# Designing a minibinder against an HxlR-family regulator

The target was a DNA-binding transcriptional regulator of the HxlR family from Chitinophaga, possibly a single domain of it.

Target sequence: MSNITPTRSHECKRAIMGVHDAMYILGGKWKISIMACLFFGPKRYSDILRNVKGISGKMLSRELKEMEVNQLIKRTVTSNQPITVIYEMTECGASTKPIVSVLAEWGETYRKQMIEKTPADI

Starting 70-residue minibinder: NENEDKMDELLKEMVAVLDQLEGEDADEANYMMDAQAPDILDLEDFSEEEQEEVVEENEELLEKMREMLQ

A model of the two together, with the target as the first chain:
């Protein structure tokens, strides 16, 4: 049976496949940041464009289309004035919250380490 | 393409202006930008002439937003 502890190769292969599957859906520069933006509720196009610093309009449009196709987010066209587009997480999208949280914590810790290397702040 | 590049520059400038606006002016600017969102999101699917019209509309929007800063 392949259930023995010497099967760390099997655990490694499963872990690599799991990461590949996740990156197939969540990979890229922007998808995780867009998801972080949507954790706090539905967002208008302008909200996302402003809060995800550095993203271009073209890239945002492409990322949003891909994320919708992959059922991470859903798009709703408002019936109020103005007529615009609202995005919000699906249940599948919301399941990424632990992943986004760990990435955010790691990134913040890394940034603090770079800042703390500065000799003096005074 | 050229129209997509122009739109990206316009949106970058609009965000910069929006970050300087407050209160009712910021609300109005968001309102106007969000009215353009359906066309901006589908820009690459439009003909060149239609893309130029969307770009022109957003050039006018940016000018209006800059006037709000005065």
């Amino acid at each position: 049976m392949s259930n023995i502890t010497p099967t760390r190769s099997h655990e490694c292969k499963r872990a690599i496949m799991g990461v590949h599957d996740a990156m197939y859906i969540l990979g890229g520069k922007w998808k995780i940041s867009i998801m972080a933006c949507l954790f706090f509720g539905p967002k208008r196009y302008s909200d996302i464009l402003r809060n995800v610093k550095g993203i271009s309009g073209k890239m945002l449009s492409r990322e949003l289309k891909e994320m919708e196709v992959n059922q991470l987010i859903k798009r709703t066209v408002t019936s109020n004035q103005p007529i615009t587009v609202i995005y919000e997480m699906t249940e599948c999208g919301a399941s990424t919250k632990p992943i986004v949280s760990v990435l955010a914590e790691w990134g913040e810790t890394y940034r603090k380490q770079m800042i703390e290397k500065t000799p003096a702040d005074i | 393409n050229e129209n997509e590049d122009k739109m990206d520059e316009l949106l970058k400038e609009m965000v910069a202006v929006l970050d300087q606006l407050e209160g009712e002016d910021a609300d109005e600017a968001n309102y106007m930008m969000d009215a353009q969102a359906p066309d901006i999101l589908d820009l690459e699917d439009f003909s060149e002439e239609e893309q130029e019209e969307v770009v022109e509309e957003n050039e006018e929007l940016l000018e209006k937003m800059r006037e709000m800063l005065q």

The target site combined basic residues (R44, R50, K58, R62, K65) with uncharged surface around Y45, L49, P82, T84 and V85. The binder met it with two helices. Each variant was made from the current lead, initially the starting design. All structures and binding outcomes here were computed, with no experimental measurements behind them.

## 1. Variant P38I

Binder P38, in helix 2, packed against target T84 and V85. Under P38I, interaction was predicted to be strongly disfavoured. No reliable pose emerged. Branched isoleucine may have fitted poorly where the compact ring sat, or losing proline may have reshaped the helix.

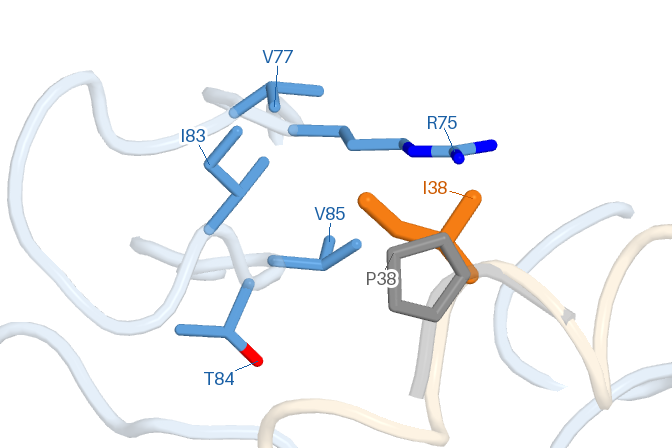
P38I overlaid on the earlier pose near target T84 and V85, with the old side chain gray, the new one orange and target residues blue. Throughout, dashed lines are the polar contacts of just the one model drawn; the text counts only contacts that most of the models share.

## 2. Variant D8G

Binder D8, in helix 1, hydrogen-bonded to the backbone of target G57 and K58 and rested against K58. The D8G replacement severely compromised predicted affinity. The binder could not be placed confidently. Glycine has no side chain to accept those bonds and may also have loosened the helix.

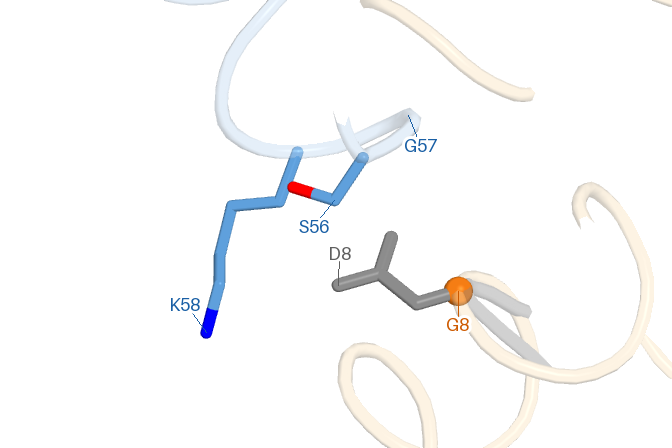
D8G overlaid on the earlier pose near target G57 and K58.

## 3. Variant D34E

Binder D34, in helix 2, formed a salt bridge with target R44 and hydrogen bonds with S46, while its backbone bonded to T84. Against the current lead, D34E was computed to be far worse. Its pose was uncertain. Glutamate kept the charge but added a methylene, suggesting that the carboxylate's exact position mattered.

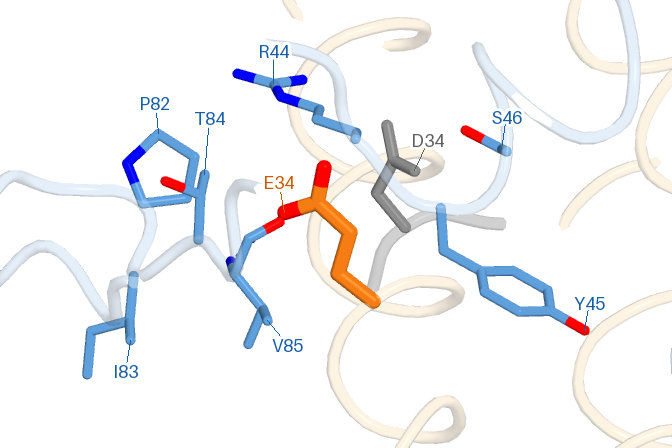
D34E near target R44, S46 and T84.

## 4. Variant D34M

Methionine next replaced the same aspartate beside target R44 and S46. With D34M, modelled interaction was heavily disfavoured. No dependable pose resulted, plausibly because a longer, nonpolar side chain could not reproduce aspartate's close polar contacts.

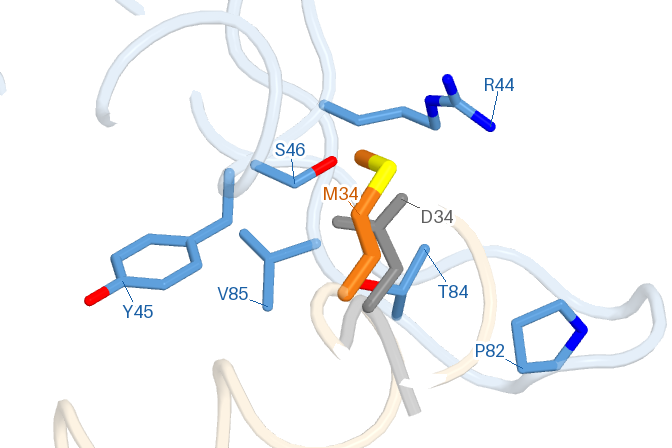
D34M overlaid on the earlier pose near target R44 and S46.

## 5. Variant E44D

Binder E44, in helix 2, formed salt bridges with target R62 and K65. Shortening it to aspartate compromised predicted affinity. D44 paired with target K58 instead. Among other shifts, binder I40 lost contact with target Y45, and binder E4 replaced D5 in pairing with K58. Glutamate's extra reach was probably needed for the original bridges.

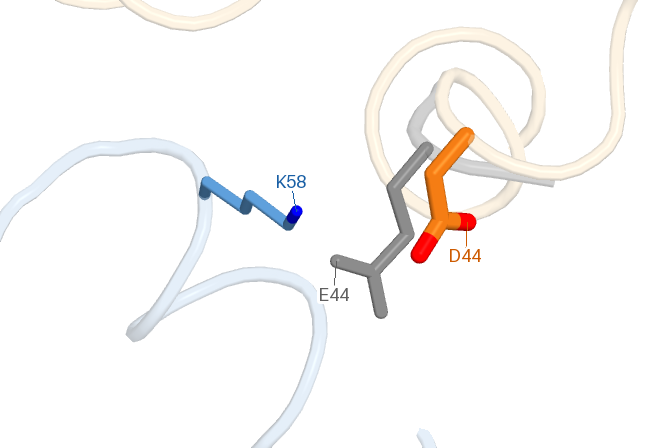
E44D near target K58, with the old binder overlaid on the new pose.

## 6. Variant D42N

Binder D42, in helix 2, only grazed target K65 and R75. Relative to the current lead, D42N was predicted to be worse. Its placement was unreliable. Asparagine preserved size but removed charge, so longer-range attraction to those basic residues may have contributed.

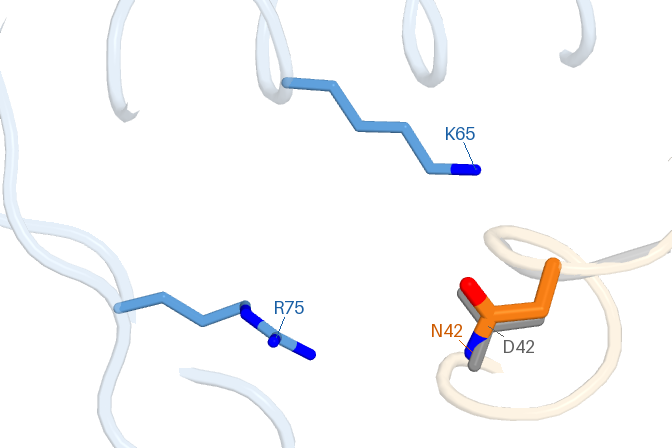
D42N near target K65 and R75.

## 7. Variant D34L

Leucine replaced binder D34, the partner of target R44 and S46. Under D34L, computed interaction was strongly disfavoured. No convincing pose was found. Leucine branches like aspartate but lacks its carboxylate, suggesting that shape alone was insufficient.

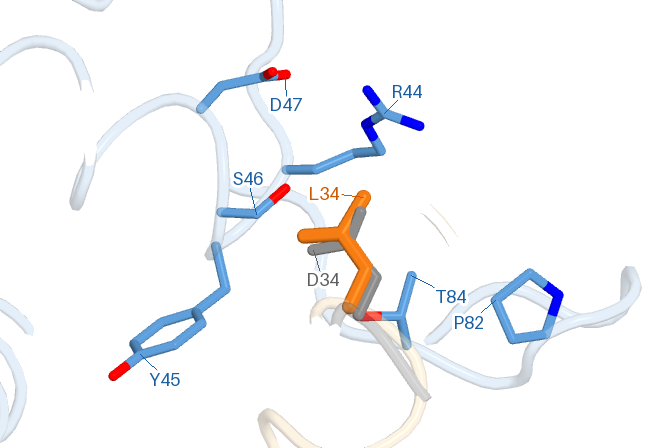
D34L overlaid on the earlier pose near target R44 and S46.

## 8. Variant A37V

Binder A37, in helix 2, lay against target Y45. The A37V replacement greatly boosted predicted affinity and was carried forward as the current lead.

V37 touched both Y45 and V85 of the target, so its added methyl groups probably filled a hydrophobic gap. Binder N30 gained contact with target R44, and binder Y31 with target T84. Binder E4 replaced D5 in pairing with target K58, while binder D34 lost its hydrogen bonds to target S46, which thus appeared dispensable in this setting.

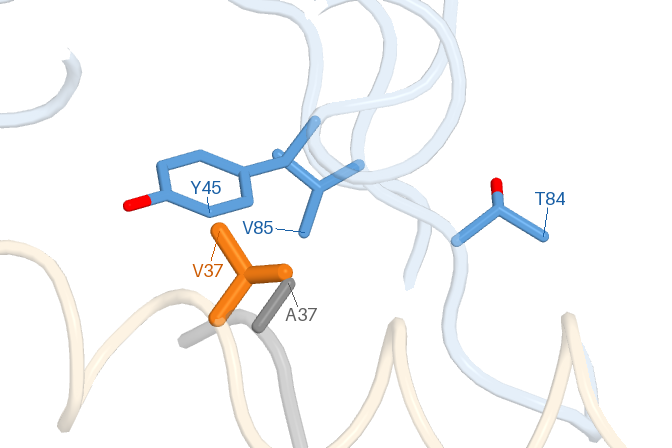
A37V near target Y45, T84 and V85.

## 9. Variant M33F

Binder M33, in helix 2, packed against target S46. Compared with the current lead, M33F was computed to be far worse. No trustworthy pose emerged, and the contacts did not explain why.

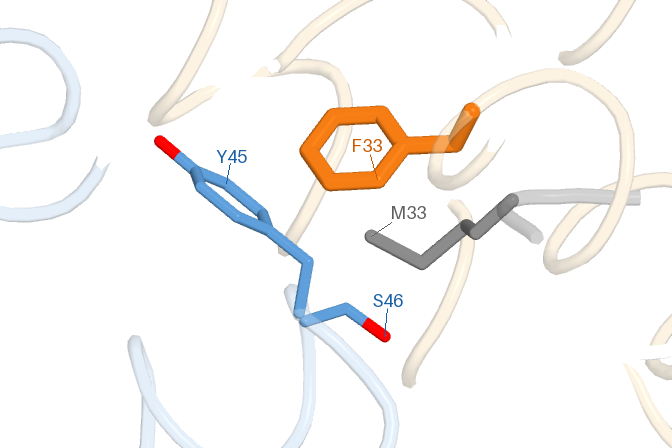
M33F near target Y45 and S46.

## 10. Variant D34Q

Binder D34 now lay against target R44 and T84, retaining its salt bridge to R44. With D34Q, predicted interaction was sharply disfavoured. The pose was unresolved. Glutamine can form hydrogen bonds, but it probably lacked both the charge and the short reach this position needed.

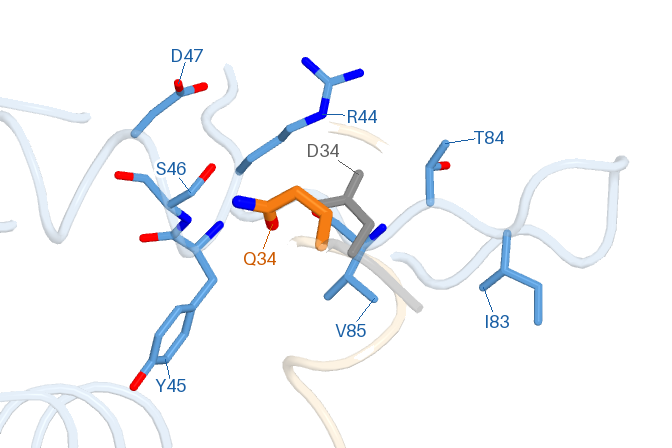
D34Q overlaid on the earlier pose near target R44 and T84.

## 11. Variant D34L

Leucine again replaced the aspartate paired with target R44, this time alongside binder V37. The replacement severely compromised modelled affinity. Again no reliable pose formed, suggesting that better packing nearby could not compensate for losing the carboxylate.

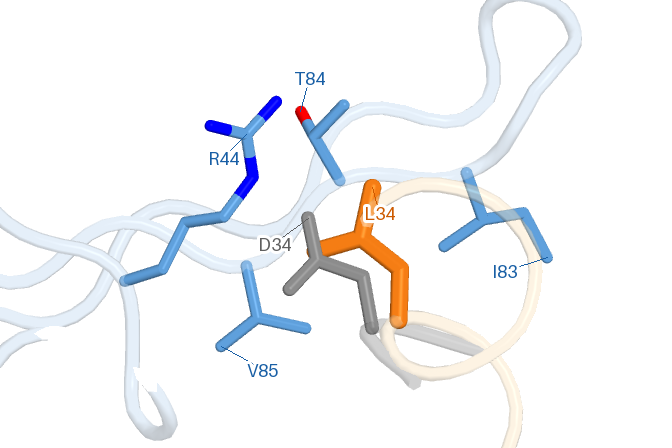
D34L overlaid on the earlier pose near target R44 and T84.

## 12. Variant E4K

Binder E4, in helix 1, packed against target K58 and formed a salt bridge with it. Against the current lead, E4K was predicted to be far worse. The binder had no well-defined placement. Reversing the charge likely turned attraction into repulsion.

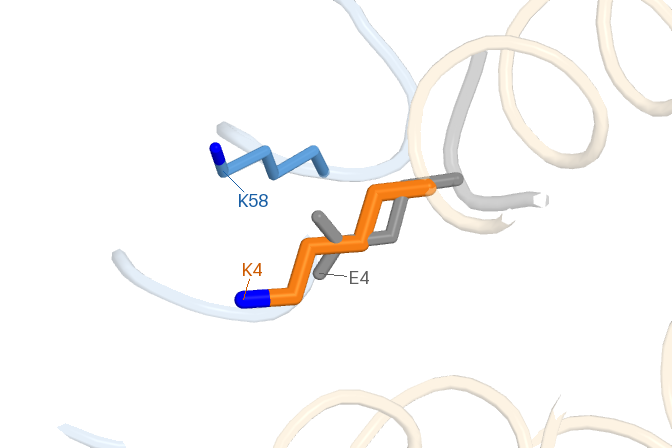
E4K near target K58.

## 13. Variant D8L

Binder D8 still hydrogen-bonded to the backbone of target G57 and K58. Under D8L, computed interaction was heavily disfavoured. No credible pose remained. Leucine, unlike glycine, suits helices, so the shared loss of the carboxylate was the simpler explanation for both results.

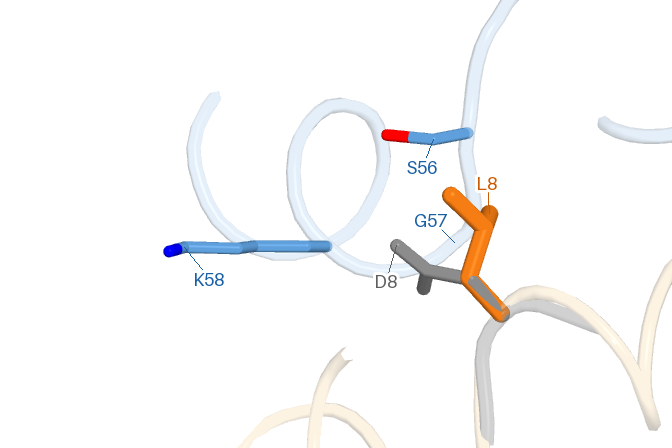
D8L overlaid on the earlier pose near target G57 and K58.

## 14. Variant Y31F

Binder Y31, in helix 2, rested on target loop residues P82 and T84. The Y31F replacement greatly reduced predicted affinity. Its pose was doubtful. Only the hydroxyl had been removed, but that group had shown no hydrogen bond to the target, leaving the loss unexplained.

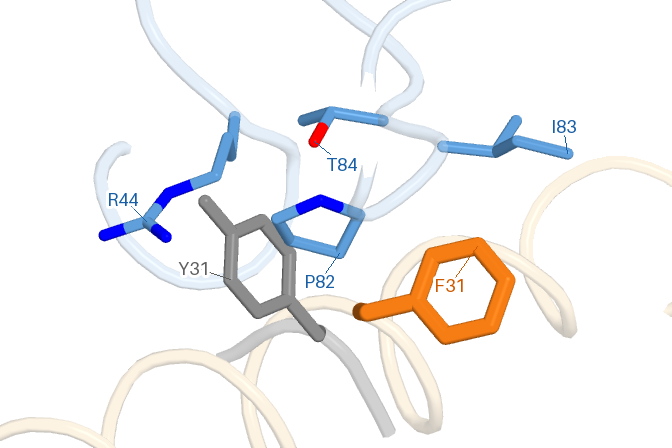
Y31F near target P82 and T84.

## 15. Variant A26K

Binder A26, in helix 2, made no persistent target contact. Relative to the current lead, A26K was computed to be better, and it was kept alongside A37V.

K26 also stayed clear of the target, although binder E44 gained packing against target R62. The effect was presumably indirect: lysine may have stabilized the helix by pairing with neighbouring acidic residues of the binder.

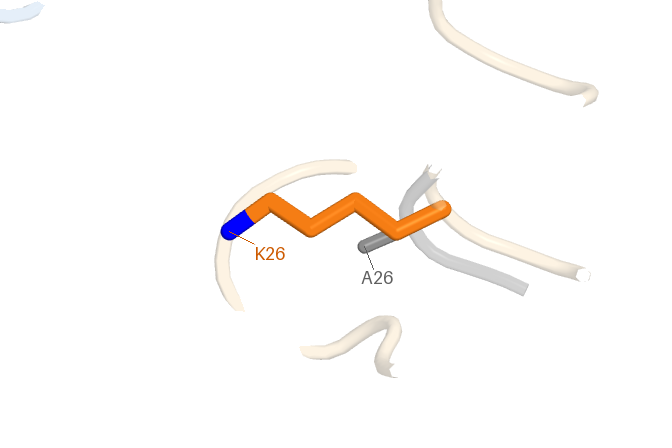
A26K, with no target residue close enough to be drawn.

## 16. Variant M14K

Binder M14, in helix 1, had no lasting target contact. With M14K, predicted interaction was strongly disfavoured. K14 made no steady contact either. Binder D42 gained a salt bridge to target K65, but binder V15 lost its packing against target L49, as did binder E44 against target R62. The new charge may have disturbed packing between the binder's helices.

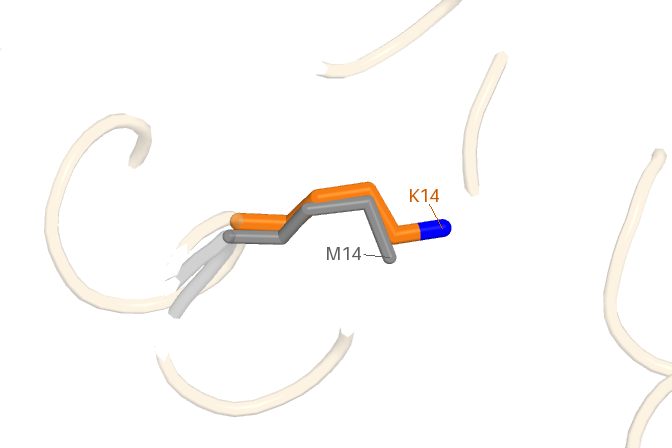
M14K, with no target residue near enough to be shown.

## 17. Variant V37A

Binder V37 packed against target Y45 and V85. Returning it to alanine severely compromised modelled affinity. No secure pose remained, supporting the inference that valine filled a hydrophobic gap, with or without binder K26.

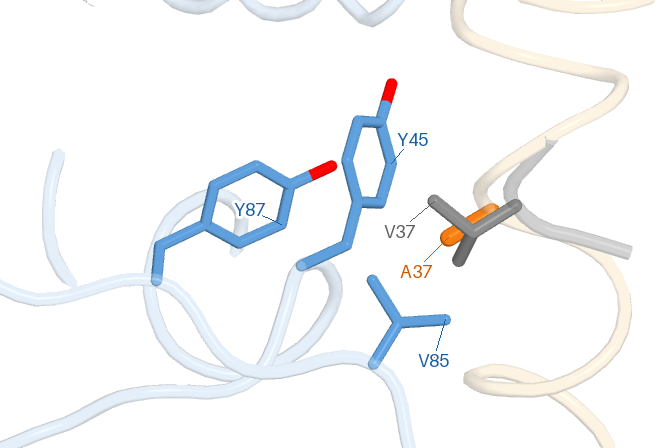
V37A near target Y45, V85 and Y87.

## 18. Variant M33F

Binder M33, still against target S46, was again replaced by phenylalanine, now with binder K26 present. Against the current lead, M33F was predicted to be about equivalent and was not kept.

F33 touched target Y45 and S46, and binder V15 gained contact with target S46, without a net benefit. The contacts did not explain why the same replacement had fared so differently before A26K.

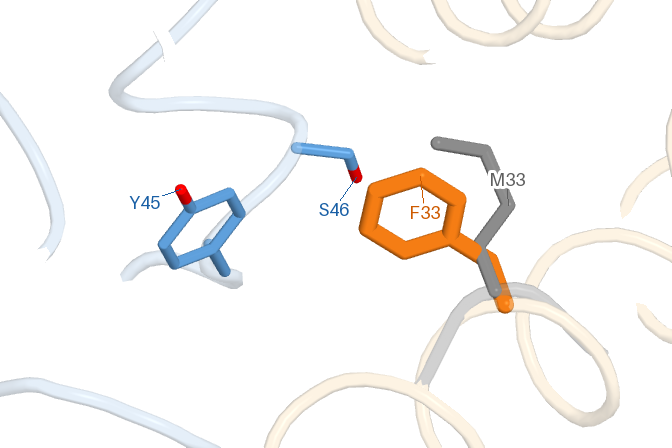
M33F beside target Y45 and S46.

## What the predictions favor at this site

The best design, A26K/A37V, was predicted to bind far better than the start, with a confidently modelled interface.

Final sequence: NENEDKMDELLKEMVAVLDQLEGEDKDEANYMMDAQVPDILDLEDFSEEEQEEVVEENEELLEKMREMLQ

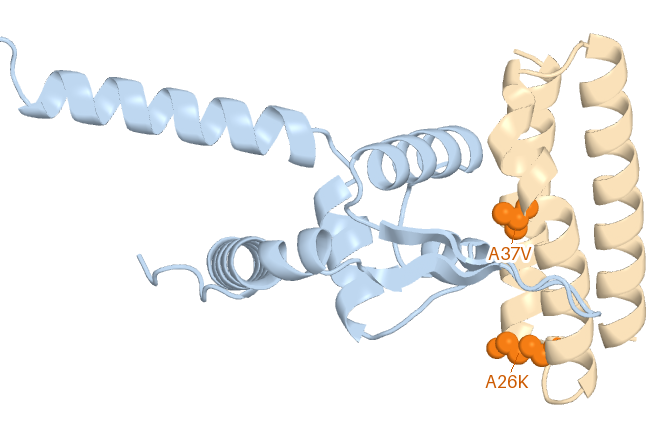
The final complex, with the target pale blue, the binder pale orange and the changed side chains as orange spheres.

The predictions favor a hydrophobic centre flanked by well-placed acids. At the centre, valine suited binder position 37 better than alanine, bridging target Y45 and V85. Binder L11, I40 and L41 also packed against Y45, and binder V15 against target L49, although these positions were not varied.

Around that centre, the predictions favor aspartate at binder position 34 for target R44, and at position 8 for the backbone of target G57 and K58. They also favor glutamate at binder position 4 for target K58, and at position 44 for target R62 and K65. Binder Y31, P38 and D42 each outperformed the one alternative tried, while phenylalanine at position 33 was at best neutral.

Away from the interface, lysine was favored at binder position 26 but not in place of M14. The main changes to avoid, by these predictions, are neutralizing or reversing the tested acids, altering the reach of binder D34 or E44, and shrinking binder V37.